The starting design is a 122-residue nanobody modelled against a bacterial protein, plasmid maintenance system killer. Every structure and binding outcome described here comes from calculation, and none has been measured at the bench.

Target sequence: MIRSFNCKETQKIFNRLFSKKLPQDIQMKARQKLLLADAAADITDLRIPPGNRLEELKDDRKGQHSIRINAQWRICFTREYGNPYDVEITDYH

Starting nanobody: ELQLVESGGGLVQAGGSLTVSCAASGRSVAGYPMAWSRQAPGKERELVAGILTSGRTVYADTVKGRFTISRDNAKNTLYLQMNSLKPEDTAMYYCAAVLPPPDDPGGEEDYWGQGTQVTVSG

Computed backbone of the complex, before any changes:
């Protein structure tokens, strides 16, 4: 269950609000991925569908996971006791 | 080896109902996450519904209240009951699952079916 967001725009999209700062064409898909992250009991739940490309990040982002929205955008978060924290829609090119 | 085969697609009138099935063979899928995704012409593949390791279900906003995902572990088969169908539901529907490879029980591997076409006219 999502416990915190690292940006207000991500929180708005999770709550069915439109973001003027993020691309319009990603917001519906981003919300679907946020709902999946909120519902997941096990990290492997986030591999479905396989296009999520679930990753455990390294170096400066060690302890974070990401799932793909499209070629440019991802959702990053940390996970503690089965709960996502610091959830953020991030530009990865 | 796990194989997923979708069936039950077809042509249906708007407002109608259809059930698509995904028969799994080679391995049991009980307790593993599975999903239905769909791809309409010219669009990216999108999540429709998922059944998670806990048995909890998730739905895309566009189908919530109209579609129901379920799994019959005795038949090793995933279902998608689709009600109140709309022309925008027209797509190829794909079944997906995540299971450990048989030779790597600590690993994870993604499996897709071939898809079944659903066409809603109306």
């Amino acid at each position: 269950m999502i416990r915190s967001f690292n940006c207000k725009e991500t929180q708005k999209i999770f709550n069915r609000l439109f973001s003027k700062k993020l691309p319009q064409d990603i917001q519906m898909k981003a919300r679907q991925k946020l709902l999946l992250a909120d519902a997941a009991a096990d990290i492997t739940d986030l591999r479905i569908p396989p296009g999520n490309r679930l990753e455990e990040l390294k170096d400066d982002r060690k302890g974070q996971h990401s799932i793909r929205i499209n070629a440019q955008w991802r959702i990053c978060f940390t996970r503690e006791y089965g709960n996502p924290y610091d959830v953020e829609i991030t530009d990865y090119h | 080896e796990l194989q997923l085969v979708e069936s039950g697609g077809g042509l249906v009138q708007a407002g109608g109902s259809l059930t698509v099935s995904c028969a799994a063979s080679g391995r049991s899928v009980a307790g593993y996450p599975m999903a239905w995704s769909r791809q309409a012409p010219g669009k990216e593949r999108e999540l429709v519904a998922g059944i998670l390791t806990s048995g909890r279900t998730v739905y895309a906003d566009t189908v919530k209240g109209r579609f129901t995902i379920s799994r019959d572990n005795a038949k090793n088969t995933l279902y998608l009951q689709m009600n109140s169908l709309k022309p925008e539901d027209t797509a190829m529907y794909y079944c997906a699952a995540v299971l450990p490879p048989p030779d790597d029980p600590g690993g994870e591997e993604d499996y897709w079916g071939q898809g079944t076409q659903v066409t809603v006219s109306g």

Numbering runs sequentially along each chain and follows no antibody scheme. The nanobody covers a largely helical site with its CDR loops and part of its framework. Its P33, A35 and V98 gather around target I48, while its L52 and T53 meet target D45. Binder E108 and D110 form salt bridges with target R47, and binder A96 and W112 rest on target P50. In the framework, E44 pairs with target K29, and D61 with target R16 and R31.

Each mutant is compared with the template, the best design so far, which at first is this one.

## V58->W

With V58->W in CDR2, predicted affinity decreases sharply. Valine only grazes target L36 and A39, and the mutant has no reliable bound model. A light contact need not mean spare room, and the indole may simply be too large.

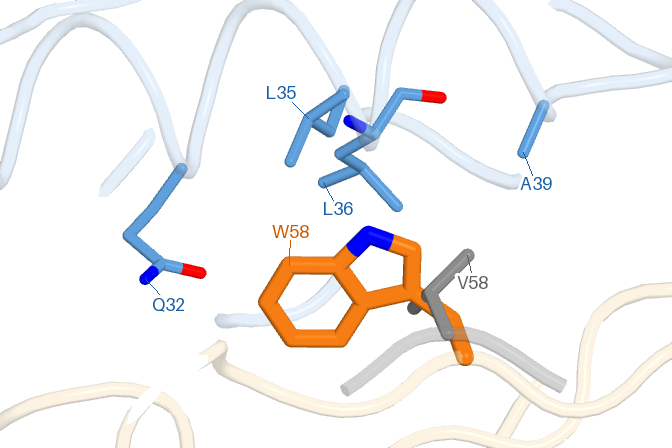
V58->W beside target Q32, L35, L36 and A39, with the old side chain gray, the new one orange and target residues blue. Throughout, dashed lines are the polar contacts of just the one model drawn; only those that persist from model to model count as bonds in the text.

## V98->W

The CDR3 swap V98->W is strongly disfavored by the calculation. Valine sits against target R47 and I48, whereas the tryptophan mutant cannot be placed with confidence. Crowding is a plausible cause.

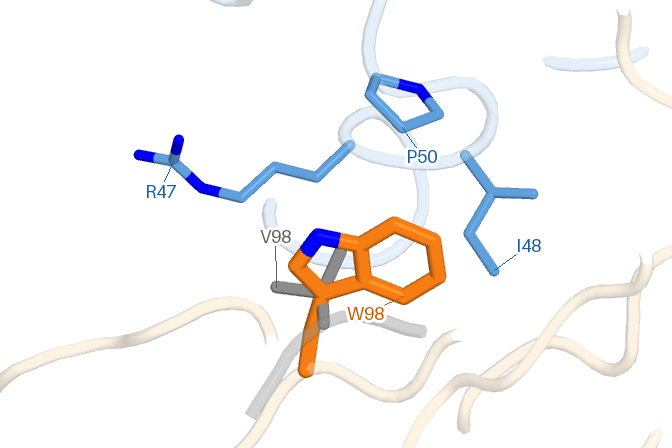
V98->W with target R47, I48 and P50.

## P33->H

P33->H, in CDR1, is predicted to bind far worse. Proline's compact ring lies against target D45 and I48. No dependable complex emerges with histidine, which is larger, more polar and less restrictive of the backbone.

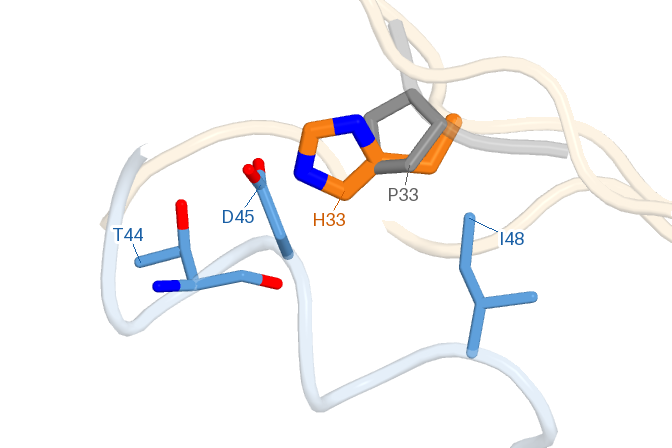
P33->H near target T44, D45 and I48.

## L52->G

In CDR2, L52->G underperforms badly in silico. Leucine spans target L36, A39 and D45, so glycine presumably leaves a hydrophobic gap, although the mutant's position is too uncertain to show it.

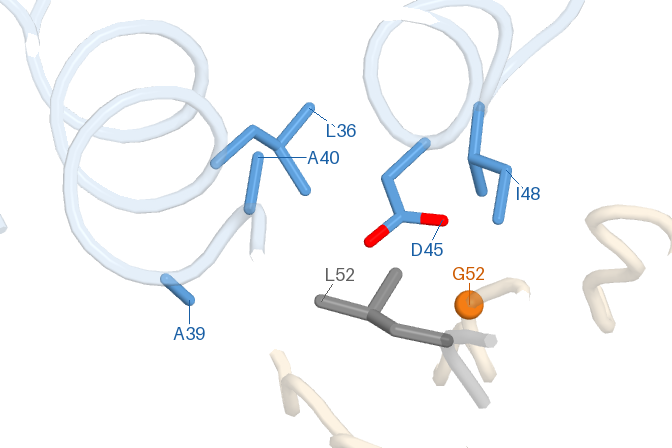
L52->G among target L36, A39, A40, D45 and I48.

## L52->R

For L52->R, predicted affinity is much lower. Arginine could in principle pair with target D45, but no trustworthy arrangement appears. A long, charged chain probably suits target L36 and A39 less well than leucine does.

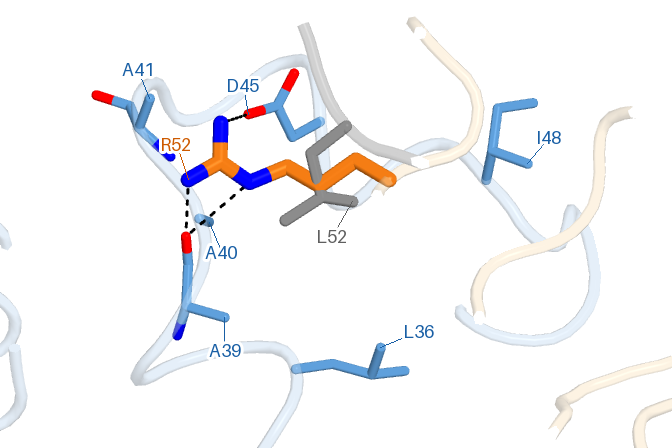
L52->R with target L36, A39, A40, A41, D45 and I48.

## P33->Y

P33->Y brings a large decrease in predicted affinity. Like histidine, tyrosine gives no credible replacement for proline's fit against target D45 and I48. Together the two suggest little room for an aromatic ring.

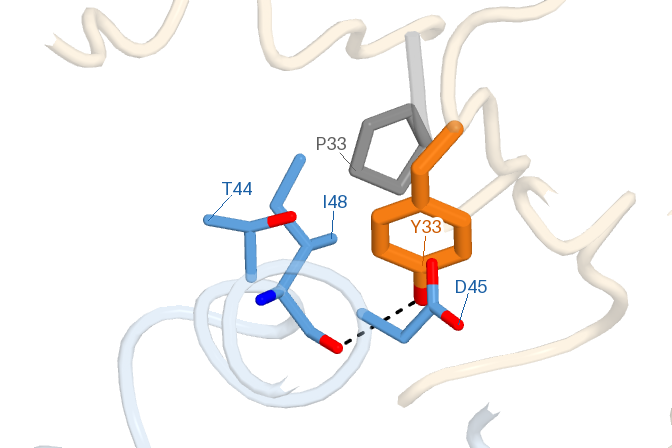
P33->Y beside target T44, D45 and I48.

## L52->S

The L52->S mutant is heavily disfavored by the calculation. Its placement is unresolved, but small, polar serine seems unlikely to cover target L36 and A39 as leucine does.

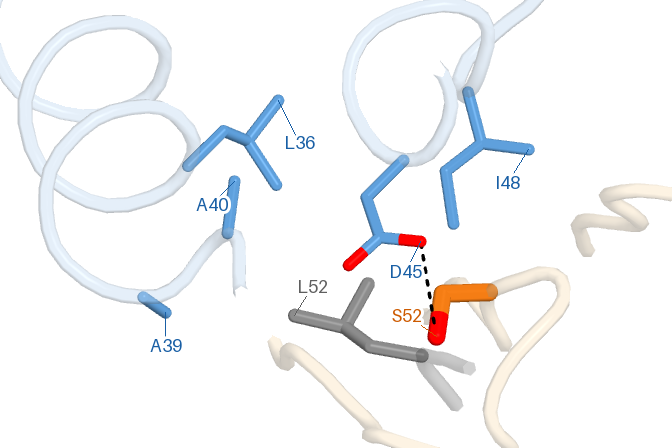
L52->S near target L36, A39, A40, D45 and I48.

## V98->M

V98->M is predicted to bind much worse. Methionine is hydrophobic and flexible, yet yields no convincing complex. The space beside target R47 and I48 may call for valine's short, branched shape as well as its nonpolar character.

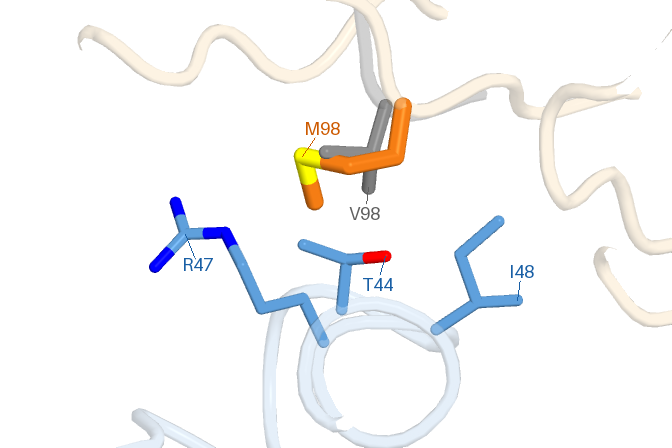
V98->M with target T44, R47 and I48.

## V98->E

With V98->E, predicted affinity is far lower. Target R47 offers a possible salt bridge, but the model settles on no clear binding mode. Putting a carboxylate where valine meets target I48 is likely to be costly.

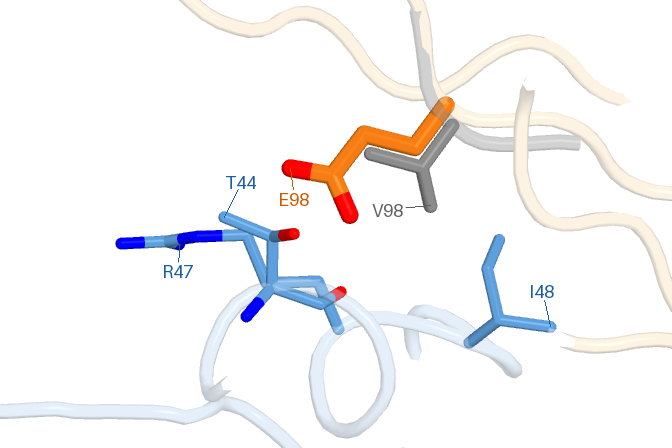
V98->E beside target T44, R47 and I48.

## D110->W

D110->W, in CDR3, underperforms by a wide margin in silico. Aspartate pairs with target R47 and leans on target P50, while the mutant's contacts cannot be read reliably. This swap alone cannot separate lost charge from added bulk.

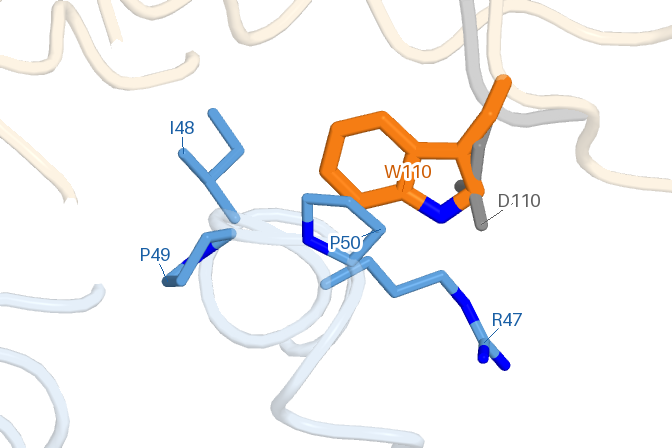
D110->W with target R47, I48, P49 and P50.

## D110->T

After D110->T, predicted affinity is about the same, and the template stays. Threonine keeps no lasting contact with the target. Elsewhere, binder P33 gains target T44 and binder R45 gains target P50, while binder A96 leaves that proline and binder D61 loses target R16. The salt bridge to target R47 thus looks dispensable, which points to bulk as tryptophan's problem.

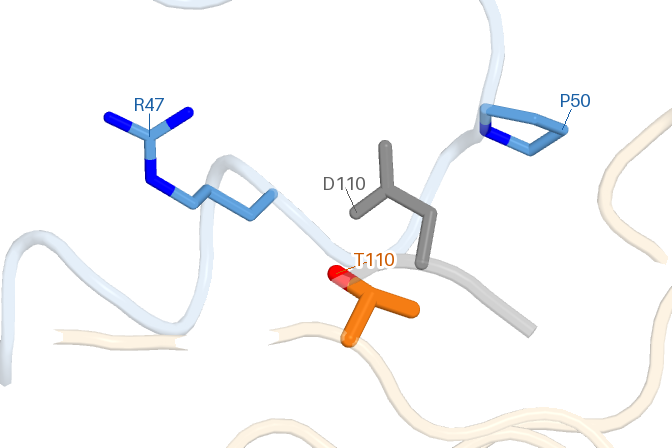
D110->T near target R47 and P50.

## R56->W

The CDR2 swap R56->W is predicted to bind far worse. Arginine lies against target A39 and donates a hydrogen bond to its backbone. Rigid tryptophan may be unable to reproduce that geometry, though there is no reliable model to check.

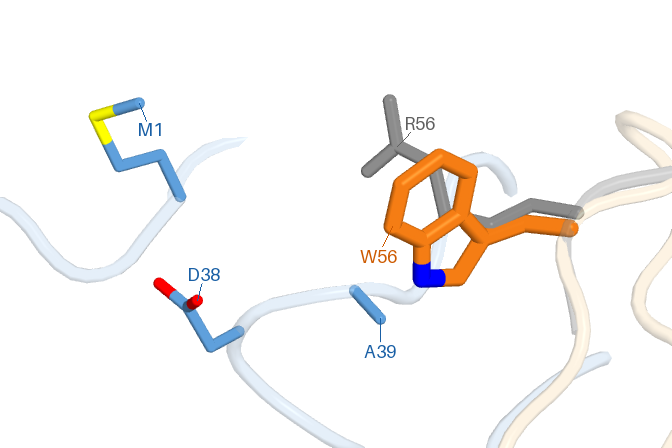
R56->W with target M1, D38 and A39.

## E108->Y

With E108->Y in CDR3, predicted affinity increases, and this mutant becomes the template. Glutamate touches target T44 and R47 and forms a salt bridge with the latter. Tyrosine gives up the bridge but keeps both neighbors. Its broad ring may offer a better packing surface, as aromatic rings often do for arginine, and costs less to strip of water than a carboxylate.

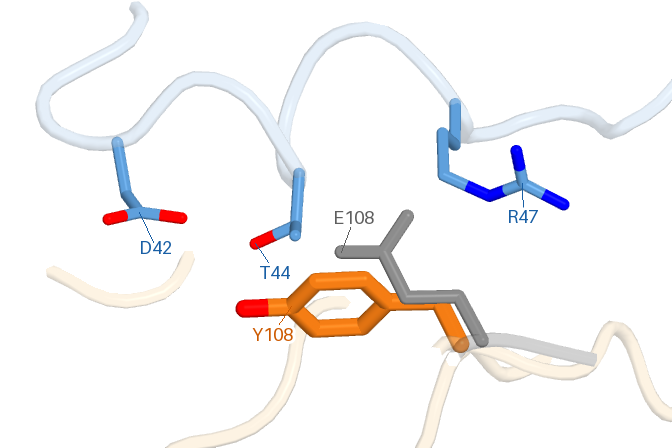
E108->Y beside target D42, T44 and R47.

## S54->M

S54->M, in CDR2, leaves predicted affinity essentially unchanged and is not kept. Serine just brushes target A41, and methionine rests against it more fully. An added contact does not necessarily bring a gain.

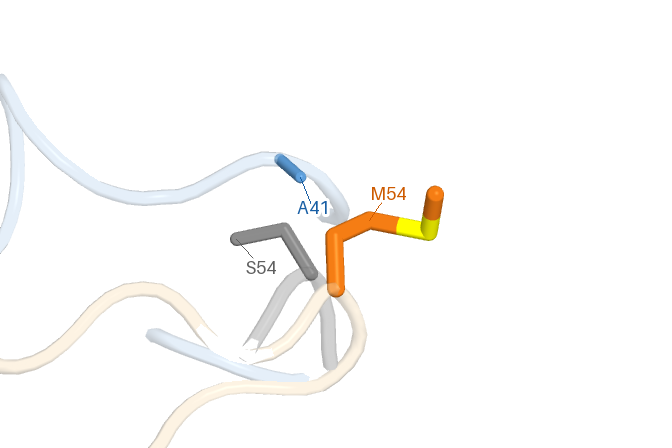
S54->M next to target A41.

## P101->R

The CDR3 swap P101->R is favored by the calculation and joins Y108 in the template. Neither proline nor arginine holds a persistent contact with the target, so the contacts do not explain the result. An effect on loop shape or overall charge is possible.

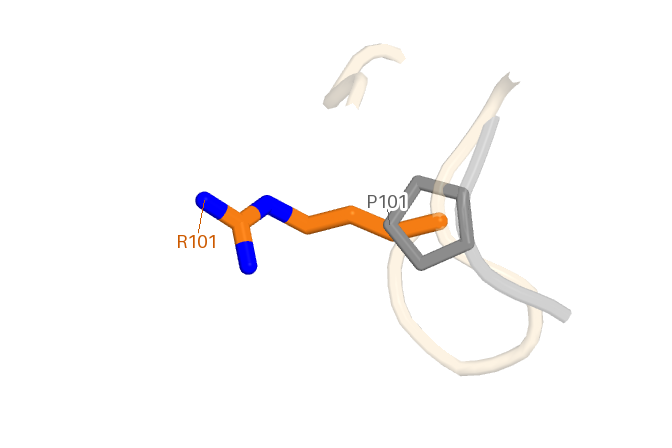
P101->R, with no target residue close enough to draw.

## D110->G

D110->G outperforms the template in silico and is carried forward with Y108 and R101. Glycine gives up the salt bridge to target R47 and only skims target P50. Binder D61 gains a salt bridge with target R16, binder K64 no longer sits close to that like charge, and binder L47 loses target P49. The benefit may come from this small resettling, or from a freer CDR3 backbone. Threonine was tried on an earlier template, so the two swaps are not strictly comparable.

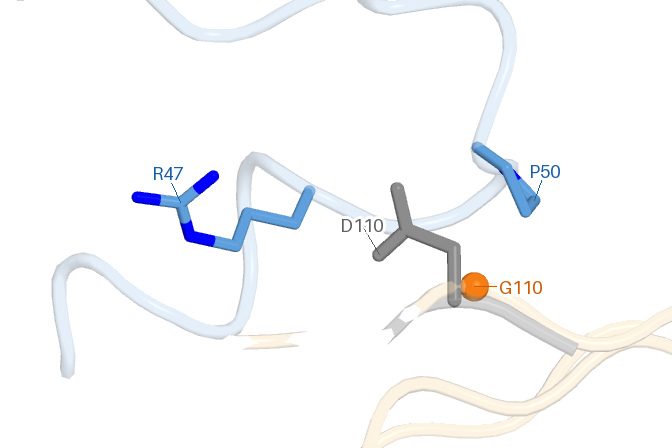
D110->G with target R47 and P50.

## L52->F

For L52->F, predicted affinity decreases steeply. Phenylalanine keeps leucine's partners and adds target A40 and I48, and other binder residues gain target Q32, L35 and L36. However, binder T53 stops packing against target D42 and D45, and binder P33 loses target D45. The ring appears to shift the nanobody away from contacts that matter more than those it creates.

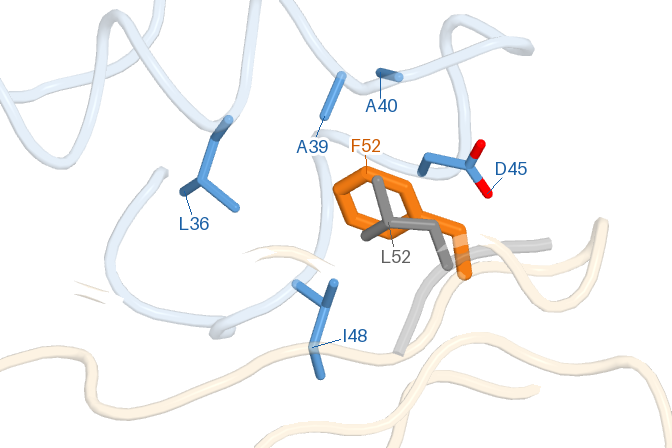
L52->F among target L36, A39, A40, D45 and I48.

## L52->Y

L52->Y is strongly disfavored by the calculation. Tyrosine hydrogen-bonds to the backbone of target L36 and lies against target A39, A40, D45 and I48. Binder T53 again loses its packing with target D42 and D45, and binder Y108 loses target T44. The new hydrogen bond apparently cannot offset the disturbance from a bigger side chain.

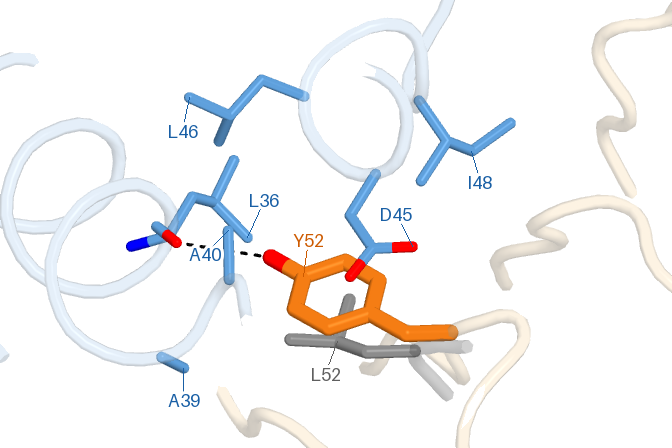
L52->Y with target L36, A39, A40, D45, L46 and I48.

## P33->G

With P33->G, predicted affinity is lower, and the template stands. Glycine loses target D45 and scarcely reaches target I48. Binder T53 also loses target D42, and binder K64 approaches the like charge of target R16, although binder V98 gains target P50. Proline probably contributes both a close fit and loop stiffness.

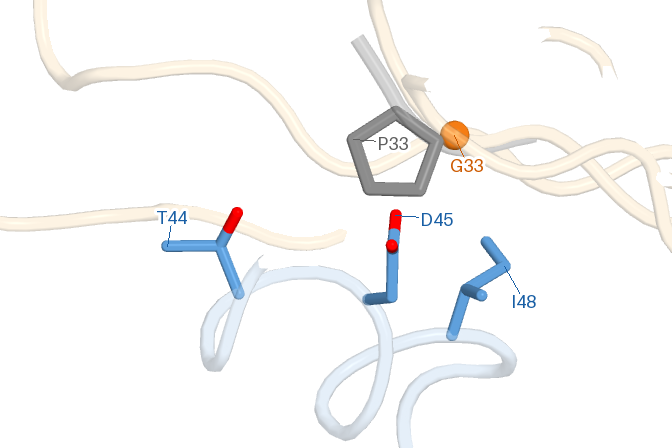
P33->G near target T44, D45 and I48.

## The resulting design

The best design overall is E108->Y/P101->R/D110->G. It is predicted to bind far better than the start, and its interface is modelled with confidence.

Final nanobody: ELQLVESGGGLVQAGGSLTVSCAASGRSVAGYPMAWSRQAPGKERELVAGILTSGRTVYADTVKGRFTISRDNAKNTLYLQMNSLKPEDTAMYYCAAVLPRPDDPGGYEGYWGQGTQVTVSG

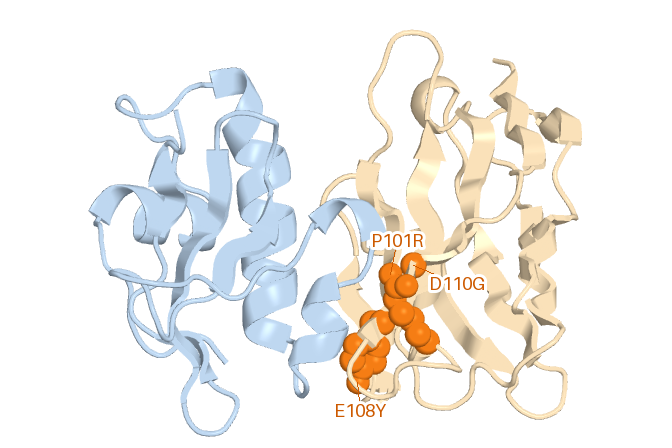
The whole final complex, with the target pale blue, the binder pale orange and side chains that differ from the start as orange spheres.

## What this target wants

The predictions favor a closely fitted, nonpolar center on the binder: P33 against target D45 and I48, V98 against target R47 and I48, and L52 across target L36, A39 and D45. Every replacement tried at these positions is disfavored, and at 52 that includes smaller, charged and aromatic side chains.

Around this center, the best model retains binder T53 hydrogen-bonded to target D45, binder R56 against target A39, and binder A96 and W112 on target P50. The framework acids E44 and D61 pair with target K29, R16 and R31. Of these supporting positions, only 56 was varied.

The computed gains all lie in CDR3: tyrosine at 108 against target T44 and R47, glycine at 110, and arginine at 101, whose role is unexplained. Neither salt bridge to target R47 appears necessary. The calculations argue against tryptophan at binder positions 56, 58, 98 and 110, and against extra contacts that come at the expense of the fit around target D42 and D45.